# Shaping a nanobody against a rhodanese-like protein

An exposed strand offers backbone groups that need precisely placed hydrogen-bond partners, while the nonpolar and charged side chains around it make different demands. A binder must meet all of these at once at this site on a rhodanese-like domain-containing protein from Cellulomonadaceae. Every structure and binding verdict here came from computation, not from experiment.

Target sequence: MAVTTGTTWDIVLSNAPVSTTPRAAVSPRAAYQAALYGRAVLVDLRTARRRDRDGDLPPEVATVVVDRLELGVWLRESLASRVFLVDDDGARAGRLARGGDPRVTSVEGGFTGWLAAGLPAA

Starting nanobody: QLQLVESGGGLVQAGGSMRLSCAASGSKFLNWMGWHRQAPGKQRELVAAIGDLHIYYDDSVKGRFTISRDNTKNTVYLQMNSLKVEDTAVYYCARGFSLRFLNAYWGQGTQVTVSS

Backbone model:
């Protein structure tokens, strides 16, 4: 899909030096763009019940469903270079993103923030 | 690291059937498994894909092709029925994180030839 948010690229994702801005949360719009163009993988930590209730991340963006308790195993085996964690509201994902893996940050506001930003859902 | 091994291609008459297989070794944490094809002189196109939550088919193969997976064997299959000469192509297995298959891992390809 084309860049449909009116913003071609979020400067936080493209210009932040890794050594000086570790693991800051990303906006849902920036996460969408990064995942759409393959620069990051969205890791959906929500339970199946919450996905059934609230909807799924769209298939055109790089995404994977991971049980929160399996996140550590997934990260060790993952081929992803950059990971954005998605939970319901951003709180737990933010805490998990501080777990020391430099590839990992969280999506601000979680899936609730994603929907509030008007981004596609399936 | 991730290795994809395709099998099952070959020559078949129009109207016939063929099953492609793709076994993976290495990482199992890629959401999408799929098949693309490339006919001579044409661009590679997505044929069918299966993800954790969704299945996709190109309109040209709906009702004739079925994608499936066996997670215990880490293998994806493409059952191709009612084959047409237009289905002739090299078929590539792919694994990736999205239906767009950007930065995906690819097999070497297997030739499928449908004769009239």
């Amino acid at each position: 899909m084309a860049v449909t948010t009116g913003t071609t690229w979020d400067i936080v994702l493209s210009n932040a030096p890794v050594s000086t801005t570790p693991r800051a949360a990303v906006s849902p719009r920036a996460a969408y763009q990064a995942a759409l163009y393959g620069r990051a993988v969205l890791v959906d930590l929500r339970t199946a019940r919450r996905r059934d209730r609230d909807g799924d991340l769209p298939p055109e963006v790089a995404t994977v469903v991971v049980d929160r308790l399996e996140l550590g195993v997934w990260l060790r085996e993952s081929l992803a270079s950059r990971v954005f964690l998605v939970d319901d509201d951003g709180a737990r994902a933010g805490r998990l993103a501080r777990g020391g893996d430099p590839r990992v940050t969280s999506v601000e506001g979680g899936f609730t923030g994603w929907l509030a930003a008007g981004l596609p859902a399936a | 690291q991730l290795q994809l091994v395709e099998s099952g291609g070959g020559l078949v008459q129009a109207g016939g059937s063929m099953r492609l297989s793709c076994a993976a070794s290495g990482s199992k944490f890629l959401n999408w498994m799929g098949w693309h094809r490339q006919a001579p002189g044409k661009q590679r196109e997505l044929v069918a894909a299966i993800g954790d939550l969704h299945i996709y088919y190109d309109d040209s193969v709906k009702g004739r092709f079925t994608i499936s997976r066996d997670n215990t064997k880490n293998t994806v299959y493409l059952q191709m029925n009612s084959l047409k000469v237009e289905d002739t192509a090299v078929y590539y297995c792919a694994r990736g994180f999205s239906l767009r298959f950007l930065n995906a891992y690819w097999g070497q390809g297997t030739q499928v030839t449908v004769s009239s």

Residues are numbered sequentially along each chain, not by an antibody scheme. Each variant was made from and compared with the reference, the best design up to that point.

## 1. F29Y

In the binder's CDR1, F29 lay against the target's helical residues W74 and E77. Swapping it for tyrosine left computed binding about the same, and the reference was kept. Y29 only grazed target V64 and W74, so the added hydroxyl apparently offered no net benefit.

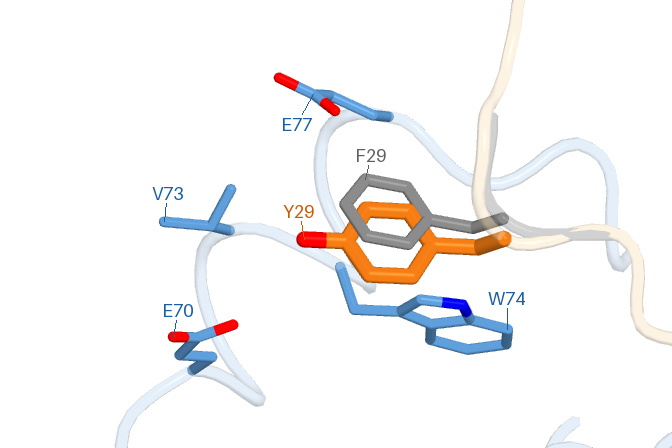
F29Y beside target E70, V73, W74 and E77, with the old side chain gray, the new one orange and target residues blue. Throughout, dashed lines are the polar contacts of just the one model drawn; only those that persist from model to model count as bonds in the text.

## 2. D52F and F97S

The binder's D52, in CDR2, brushed target V64 and V65. Its F97, in CDR3, packed against target V41, A62 and A80 and shared a backbone hydrogen bond with T63. The two swaps were predicted to weaken binding. No reliable pose emerged. Serine may have left the nonpolar patch uncovered, though the new ring at 52 could also have interfered.

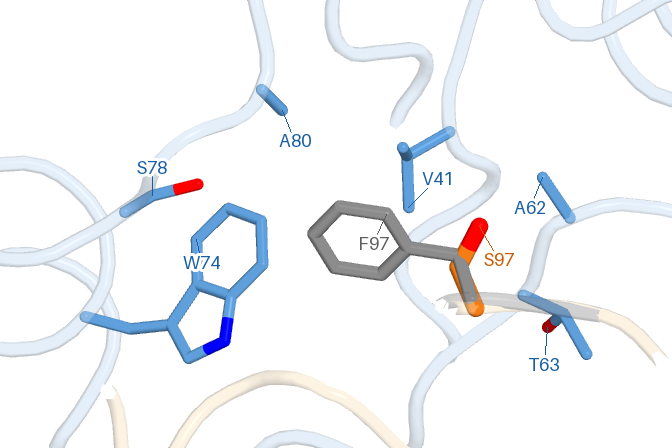
F97S laid onto the reference pose, near target V41, A62, T63 and A80.

## 3. N31V

N31 of CDR1 hydrogen-bonded to the backbone of target T63. With valine there, the modelled interaction got weaker. The binder could not be placed with confidence. Valine's side chain cannot hydrogen-bond, and its branching may have crowded the target strand.

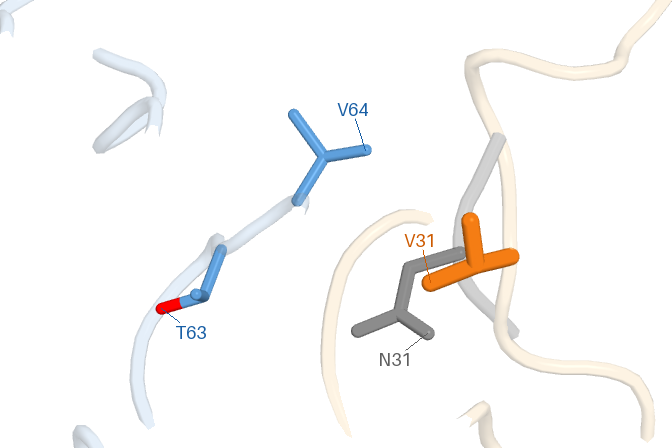
N31V beside target T63 and V64.

## 4. W32I

The binder's W32 rested on P59 in a target loop. The isoleucine variant was less likely to bind, by the model, and its pose was uncertain. Aromatic faces stack well on proline, which a smaller, branched side chain probably could not imitate.

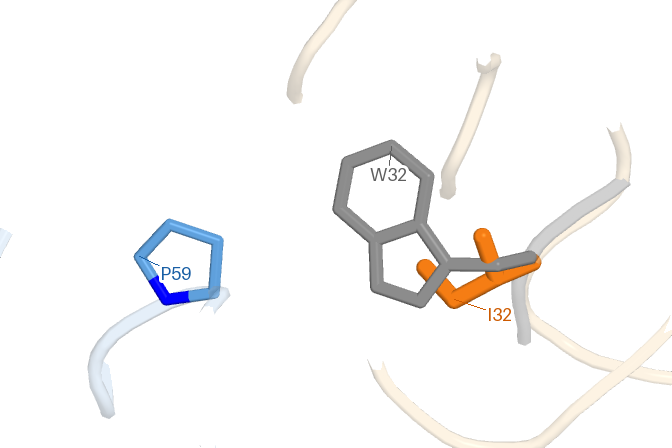
W32I laid onto the reference pose, beside target P59.

## 5. R100Y and L102Q

In CDR3, R100 touched target L36 and E60 and hydrogen-bonded to the L36 backbone, while L102 leaned on target Y37. Computed binding went down when both were swapped. No dependable pose remained, but losing either arginine's hydrogen bond or leucine's nonpolar contact could have been responsible.

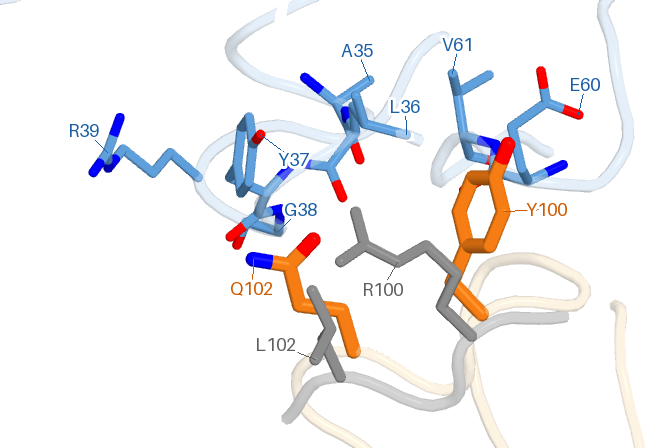
R100Y and L102Q laid onto the reference pose, near target L36, Y37 and E60.

## 6. F97Y and L99I

Both CDR3 residues made backbone hydrogen bonds to the target: F97 to T63, beside the V41 and A62 patch, and L99 to P59, which it also packed against. The variant was superior by the score and became the reference.

Both bonds survived. Y97 traded target A80 for V64 and W74, I99 stayed on P59, and binder S98 lost contact with A62. A better fit along the strand was plausible, but neither swap was tested alone.

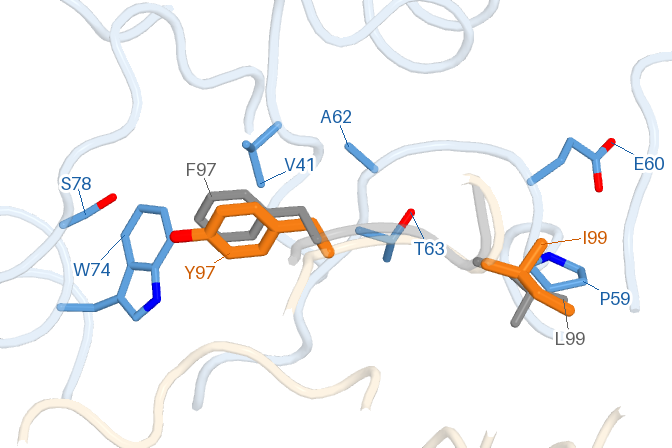
F97Y and L99I among target V41, P59, A62, T63 and W74.

## 7. F29M and S98N

Binder F29 contacted target W74 and E77, and binder S98 sat against the target loop at E60 and V61. After these swaps the modelled interaction got much weaker, with no trustworthy pose. The lost ring, the extra bulk at 98, or both may have spoiled the fit.

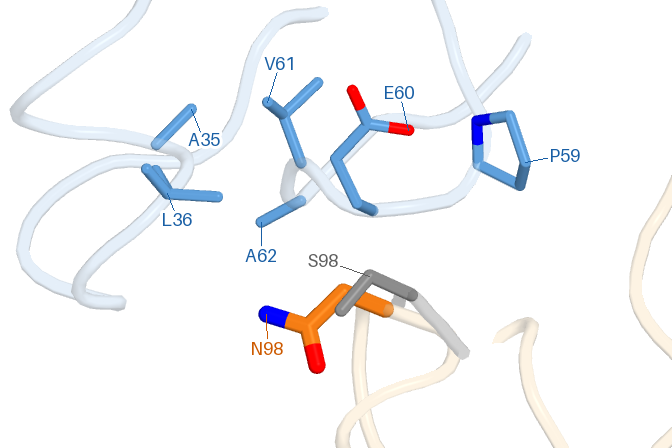
S98N near target P59, E60, V61 and A62.

## 8. L53R

L53 of CDR2 presented a nonpolar side chain to the target's acidic D56. Arginine was predicted to strengthen binding greatly, and it was carried forward.

R53 formed salt bridges with target D52 and D56, which probably outweighed its closeness to the positive target R51. The binder's own D52 now paired with R51, and its H54 hydrogen-bonded to D56. Elsewhere, binder F29 lost target E77 and binder Y105 lost target L79.

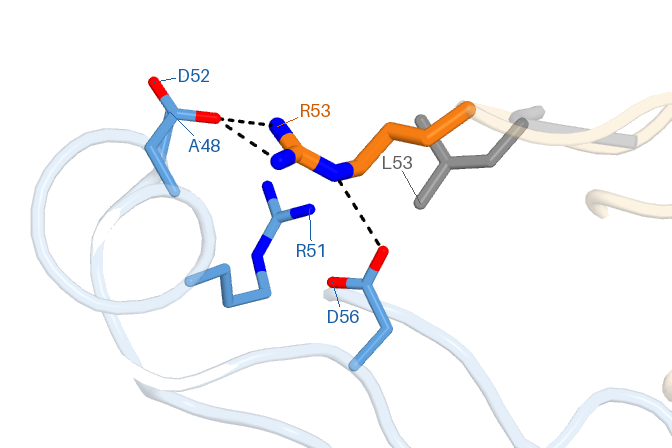
L53R among target A48, R51, D52 and D56.

## 9. S98K

Lysine replaced the binder's S98, which adjoined target E60 and V61. Computed binding went down sharply, and the model settled on no clear pose. Although E60 offered an opposite charge, there was probably too little room for a long side chain.

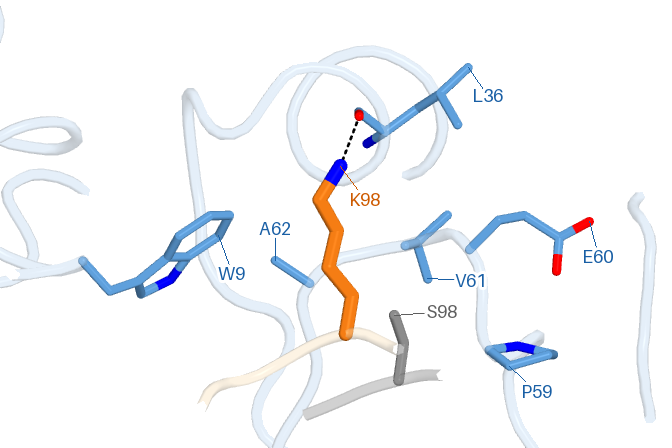
S98K near target L36, P59, E60 and V61.

## 10. F29V and S98I

Binder F29 now lay on target W74, with S98 still against target E60 and V61. With branched aliphatic residues at both positions, the variant was far less likely to bind, by the model. It had no reliable pose. Crowding at 98 would fit the lysine result, though shrinking residue 29 may have contributed.

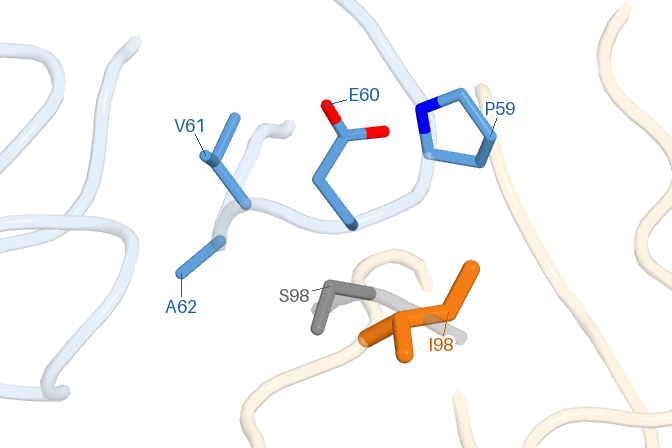
S98I beside target P59, E60, V61 and A62.

## 11. R53H and L102G

Binder R53 bridged target D52 and D56, and binder L102 covered target Y37. This pair of swaps was far inferior by the score, leaving the binding geometry unresolved. Histidine, shorter and mostly neutral, probably could not sustain the salt bridges, and glycine had no side chain to offer Y37.

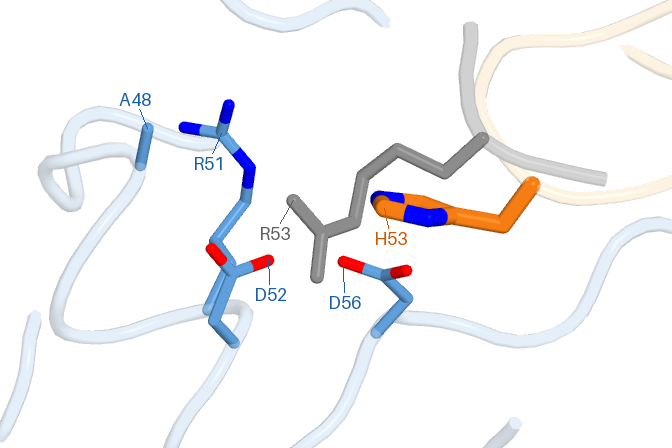
R53H near target R51, D52 and D56.

## 12. N31G and Y97F

By now binder N31 only skimmed target V64. Binder Y97 packed against target V41, A62 and V64 and bonded to the T63 backbone. Computed binding went up with the two swaps, and this variant became the reference.

G31 made no lasting contact, while F97 kept tyrosine's contacts and added packing on T63. CDR1 gained a hydrogen bond from S27 to target E77, a salt bridge from K28 to target E70, and contact between F29 and target V66. Glycine may have let the loop settle closer, but its effect was not separated from that of removing the hydroxyl.

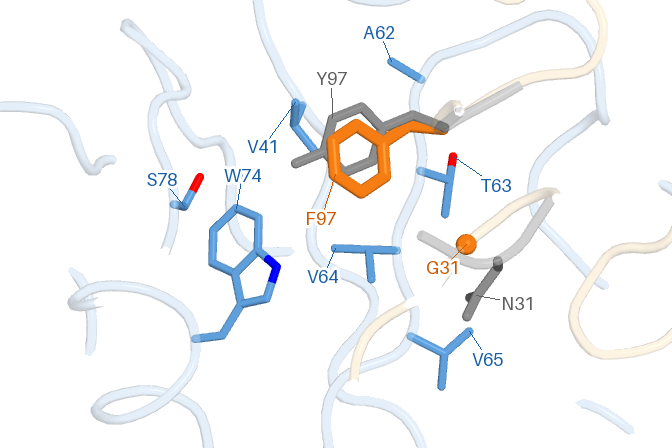
Y97F and N31G near target V41, A62, T63 and V64.

## 13. R53M

Besides pairing with target D52 and D56, binder R53 hydrogen-bonded to the backbone of target R51. Methionine was predicted to weaken binding severely. No credible pose was found. Because methionine is long and flexible but uncharged, this single swap suggested that arginine's charged tip mattered more than reach alone.

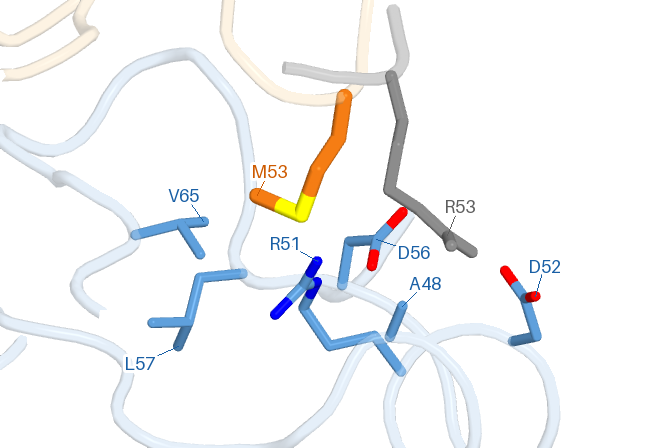
R53M among target R51, D52, D56 and V65.

## 14. S98G

This swap removed the small binder side chain lying against target E60 and V61. The modelled interaction got far weaker. G98 made only glancing contact with target P59, V61 and T63, although binder L102 gained target G38. Glycine probably left a gap or loosened CDR3, so serine seemed a close match for the space.

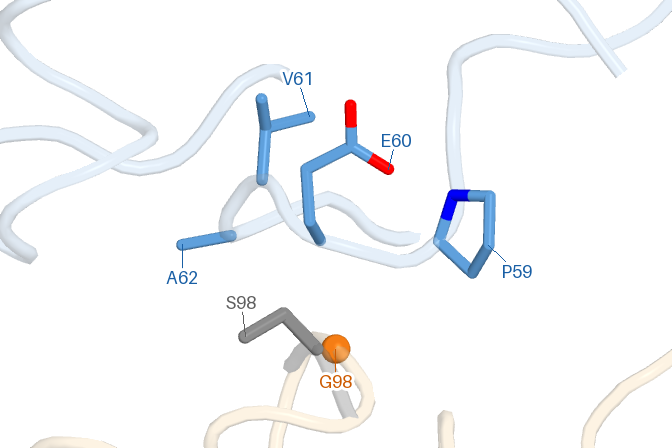
S98G beside target P59, E60, V61 and A62.

## 15. W32M and I99Y

Binder W32 and I99 both pressed on target P59, and I99 also bonded to its backbone. Swapping both sent computed binding steeply down. M32 had no stable contact, and Y99 touched P59 without the hydrogen bond. Binder R53 also lost its bond to the target R51 backbone and its packing on target D52, suggesting that the disturbance spread.

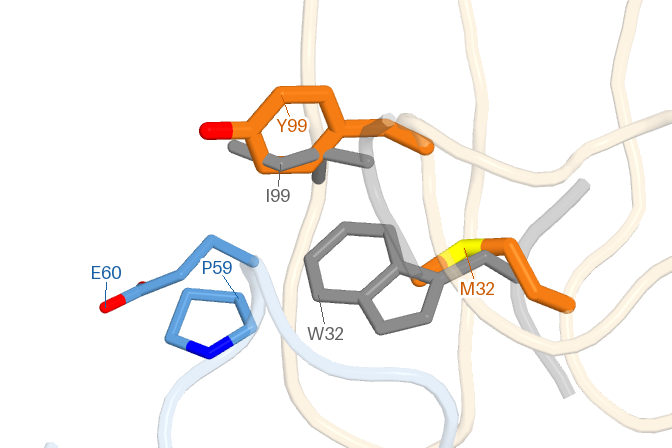
I99Y and W32M beside target P59 and E60.

## 16. R53K and F97N

Binder R53 engaged target R51, D52 and D56, while F97 covered target V41 and A62 through V64. The variant was much less likely to bind, by the model.

K53 kept both salt bridges but lost the bond to R51 and some packing. N97 kept the T63 backbone bond and most neighbors, and binder H54 left target A122. Charge alone may have been insufficient at 53, or a polar amide may have suited the nonpolar patch poorly.

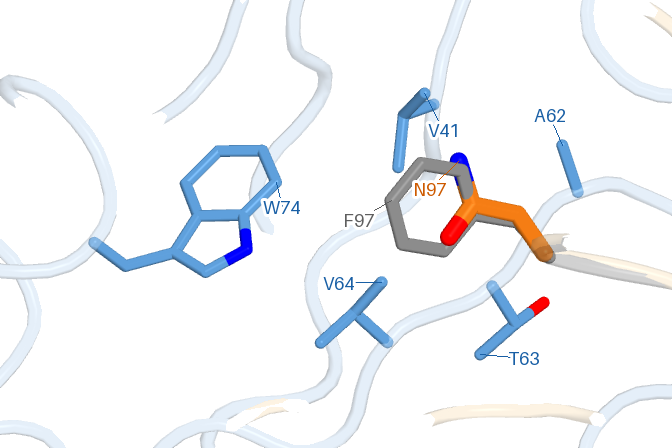
F97N among target V41, A62, T63 and V64.

## 17. S27I and I99M

Binder S27 hydrogen-bonded to target E77, and I99 held target P59 through backbone and side chain. Together the swaps were predicted to weaken binding greatly. M99 preserved both P59 contacts, but I27 found no steady partner. Binder K28 lost target E70, and F29 lost target V66 and V73. The damage appeared to center on CDR1, although either swap could have caused it.

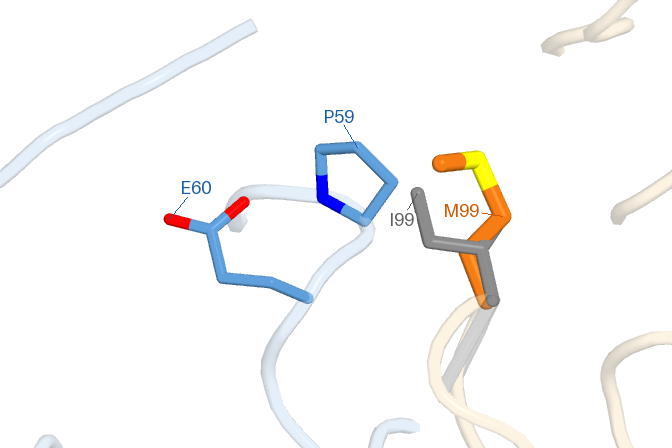
I99M beside target P59 and E60.

## 18. S27D and F29L

Near the bond from binder S27 to target E77, F29 nestled among target V66, E70, V73, W74 and E77. The double swap was inferior by the score. D27 put a negative charge near E77, and L29 made no persistent contact, though binder L30 picked up target V64. Repulsion and lost aromatic packing were both plausible causes.

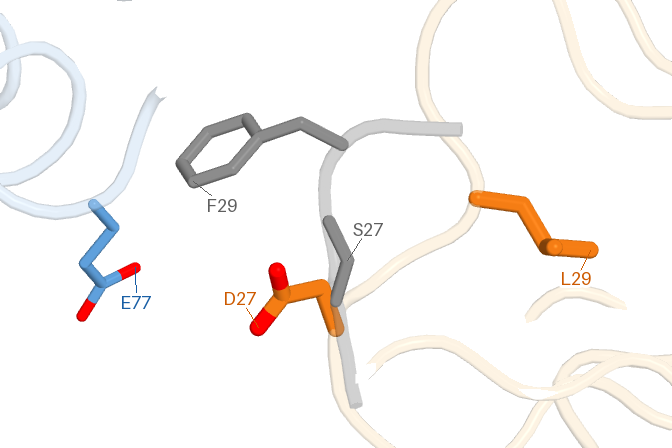
F29L and S27D near target E77, with the old binder laid onto the new pose.

## 19. R53Y and I99T

Binder R53 paired with the target's D52 and D56, and I99 sat on target P59. With tyrosine and threonine in their places, the modelled interaction got much weaker. The pose was indeterminate, but the loss of positive charge, of nonpolar surface at 99, or of both was the likely cost.

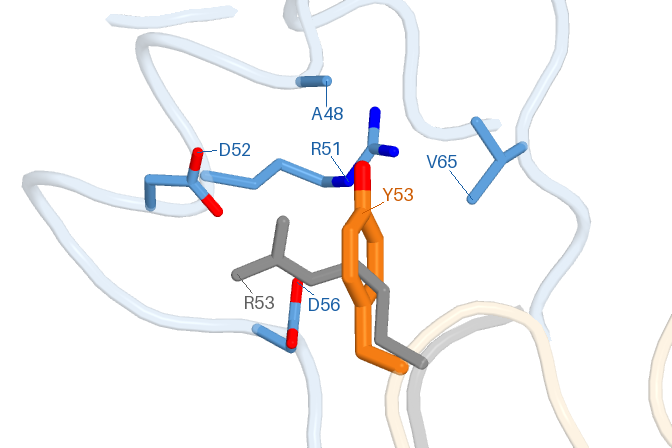
R53Y laid onto the reference pose, near target R51, D52 and D56.

## What this target wants from a binder

Variant 12 was the best overall, with a confidently modelled interface and predicted binding far above that of the start. It carried N31G, L53R and L99I, position 97 having returned to phenylalanine.

Final nanobody: QLQLVESGGGLVQAGGSMRLSCAASGSKFLGWMGWHRQAPGKQRELVAAIGDRHIYYDDSVKGRFTISRDNTKNTVYLQMNSLKVEDTAVYYCARGFSIRFLNAYWGQGTQVTVSS

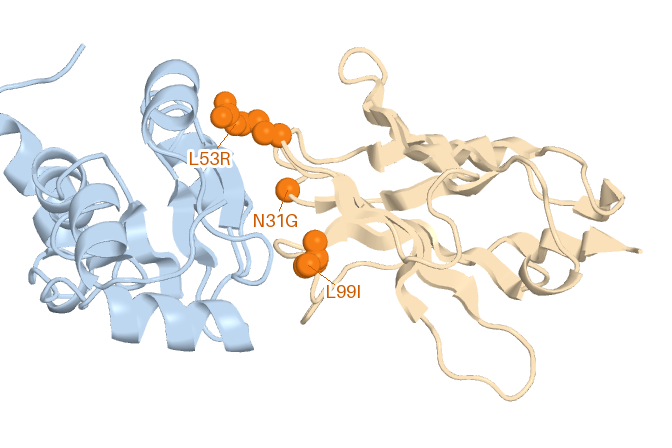
The final complex, with the target pale blue, the binder pale orange and side chains that differ from the start as orange spheres.

The predictions favored arginine at binder position 53 most clearly. It paired with target D52 and D56, supported by binder D52 and H54. In CDR3, they favored an aromatic ring at 97 over target V41, A62 and V64, serine at 98, and an aliphatic residue such as isoleucine at 99, with backbone bonds to target T63 and P59 intact. Binder R100 and L102 covered target L36 and Y37, although neither was tested alone.

In CDR1, the favored arrangement had tryptophan at 32 on target P59, an aromatic ring at 29 near target W74, and S27 and K28 facing target E77 and E70. Glycine at 31 was compatible with this fit, whereas valine had scored poorly.

The predictions argued against uncharged residues at 53, against enlarging or deleting the side chain at 98, and against giving up the rings at 29, 32 and 97, though the evidence for the rings at 29 and 97 came from paired swaps.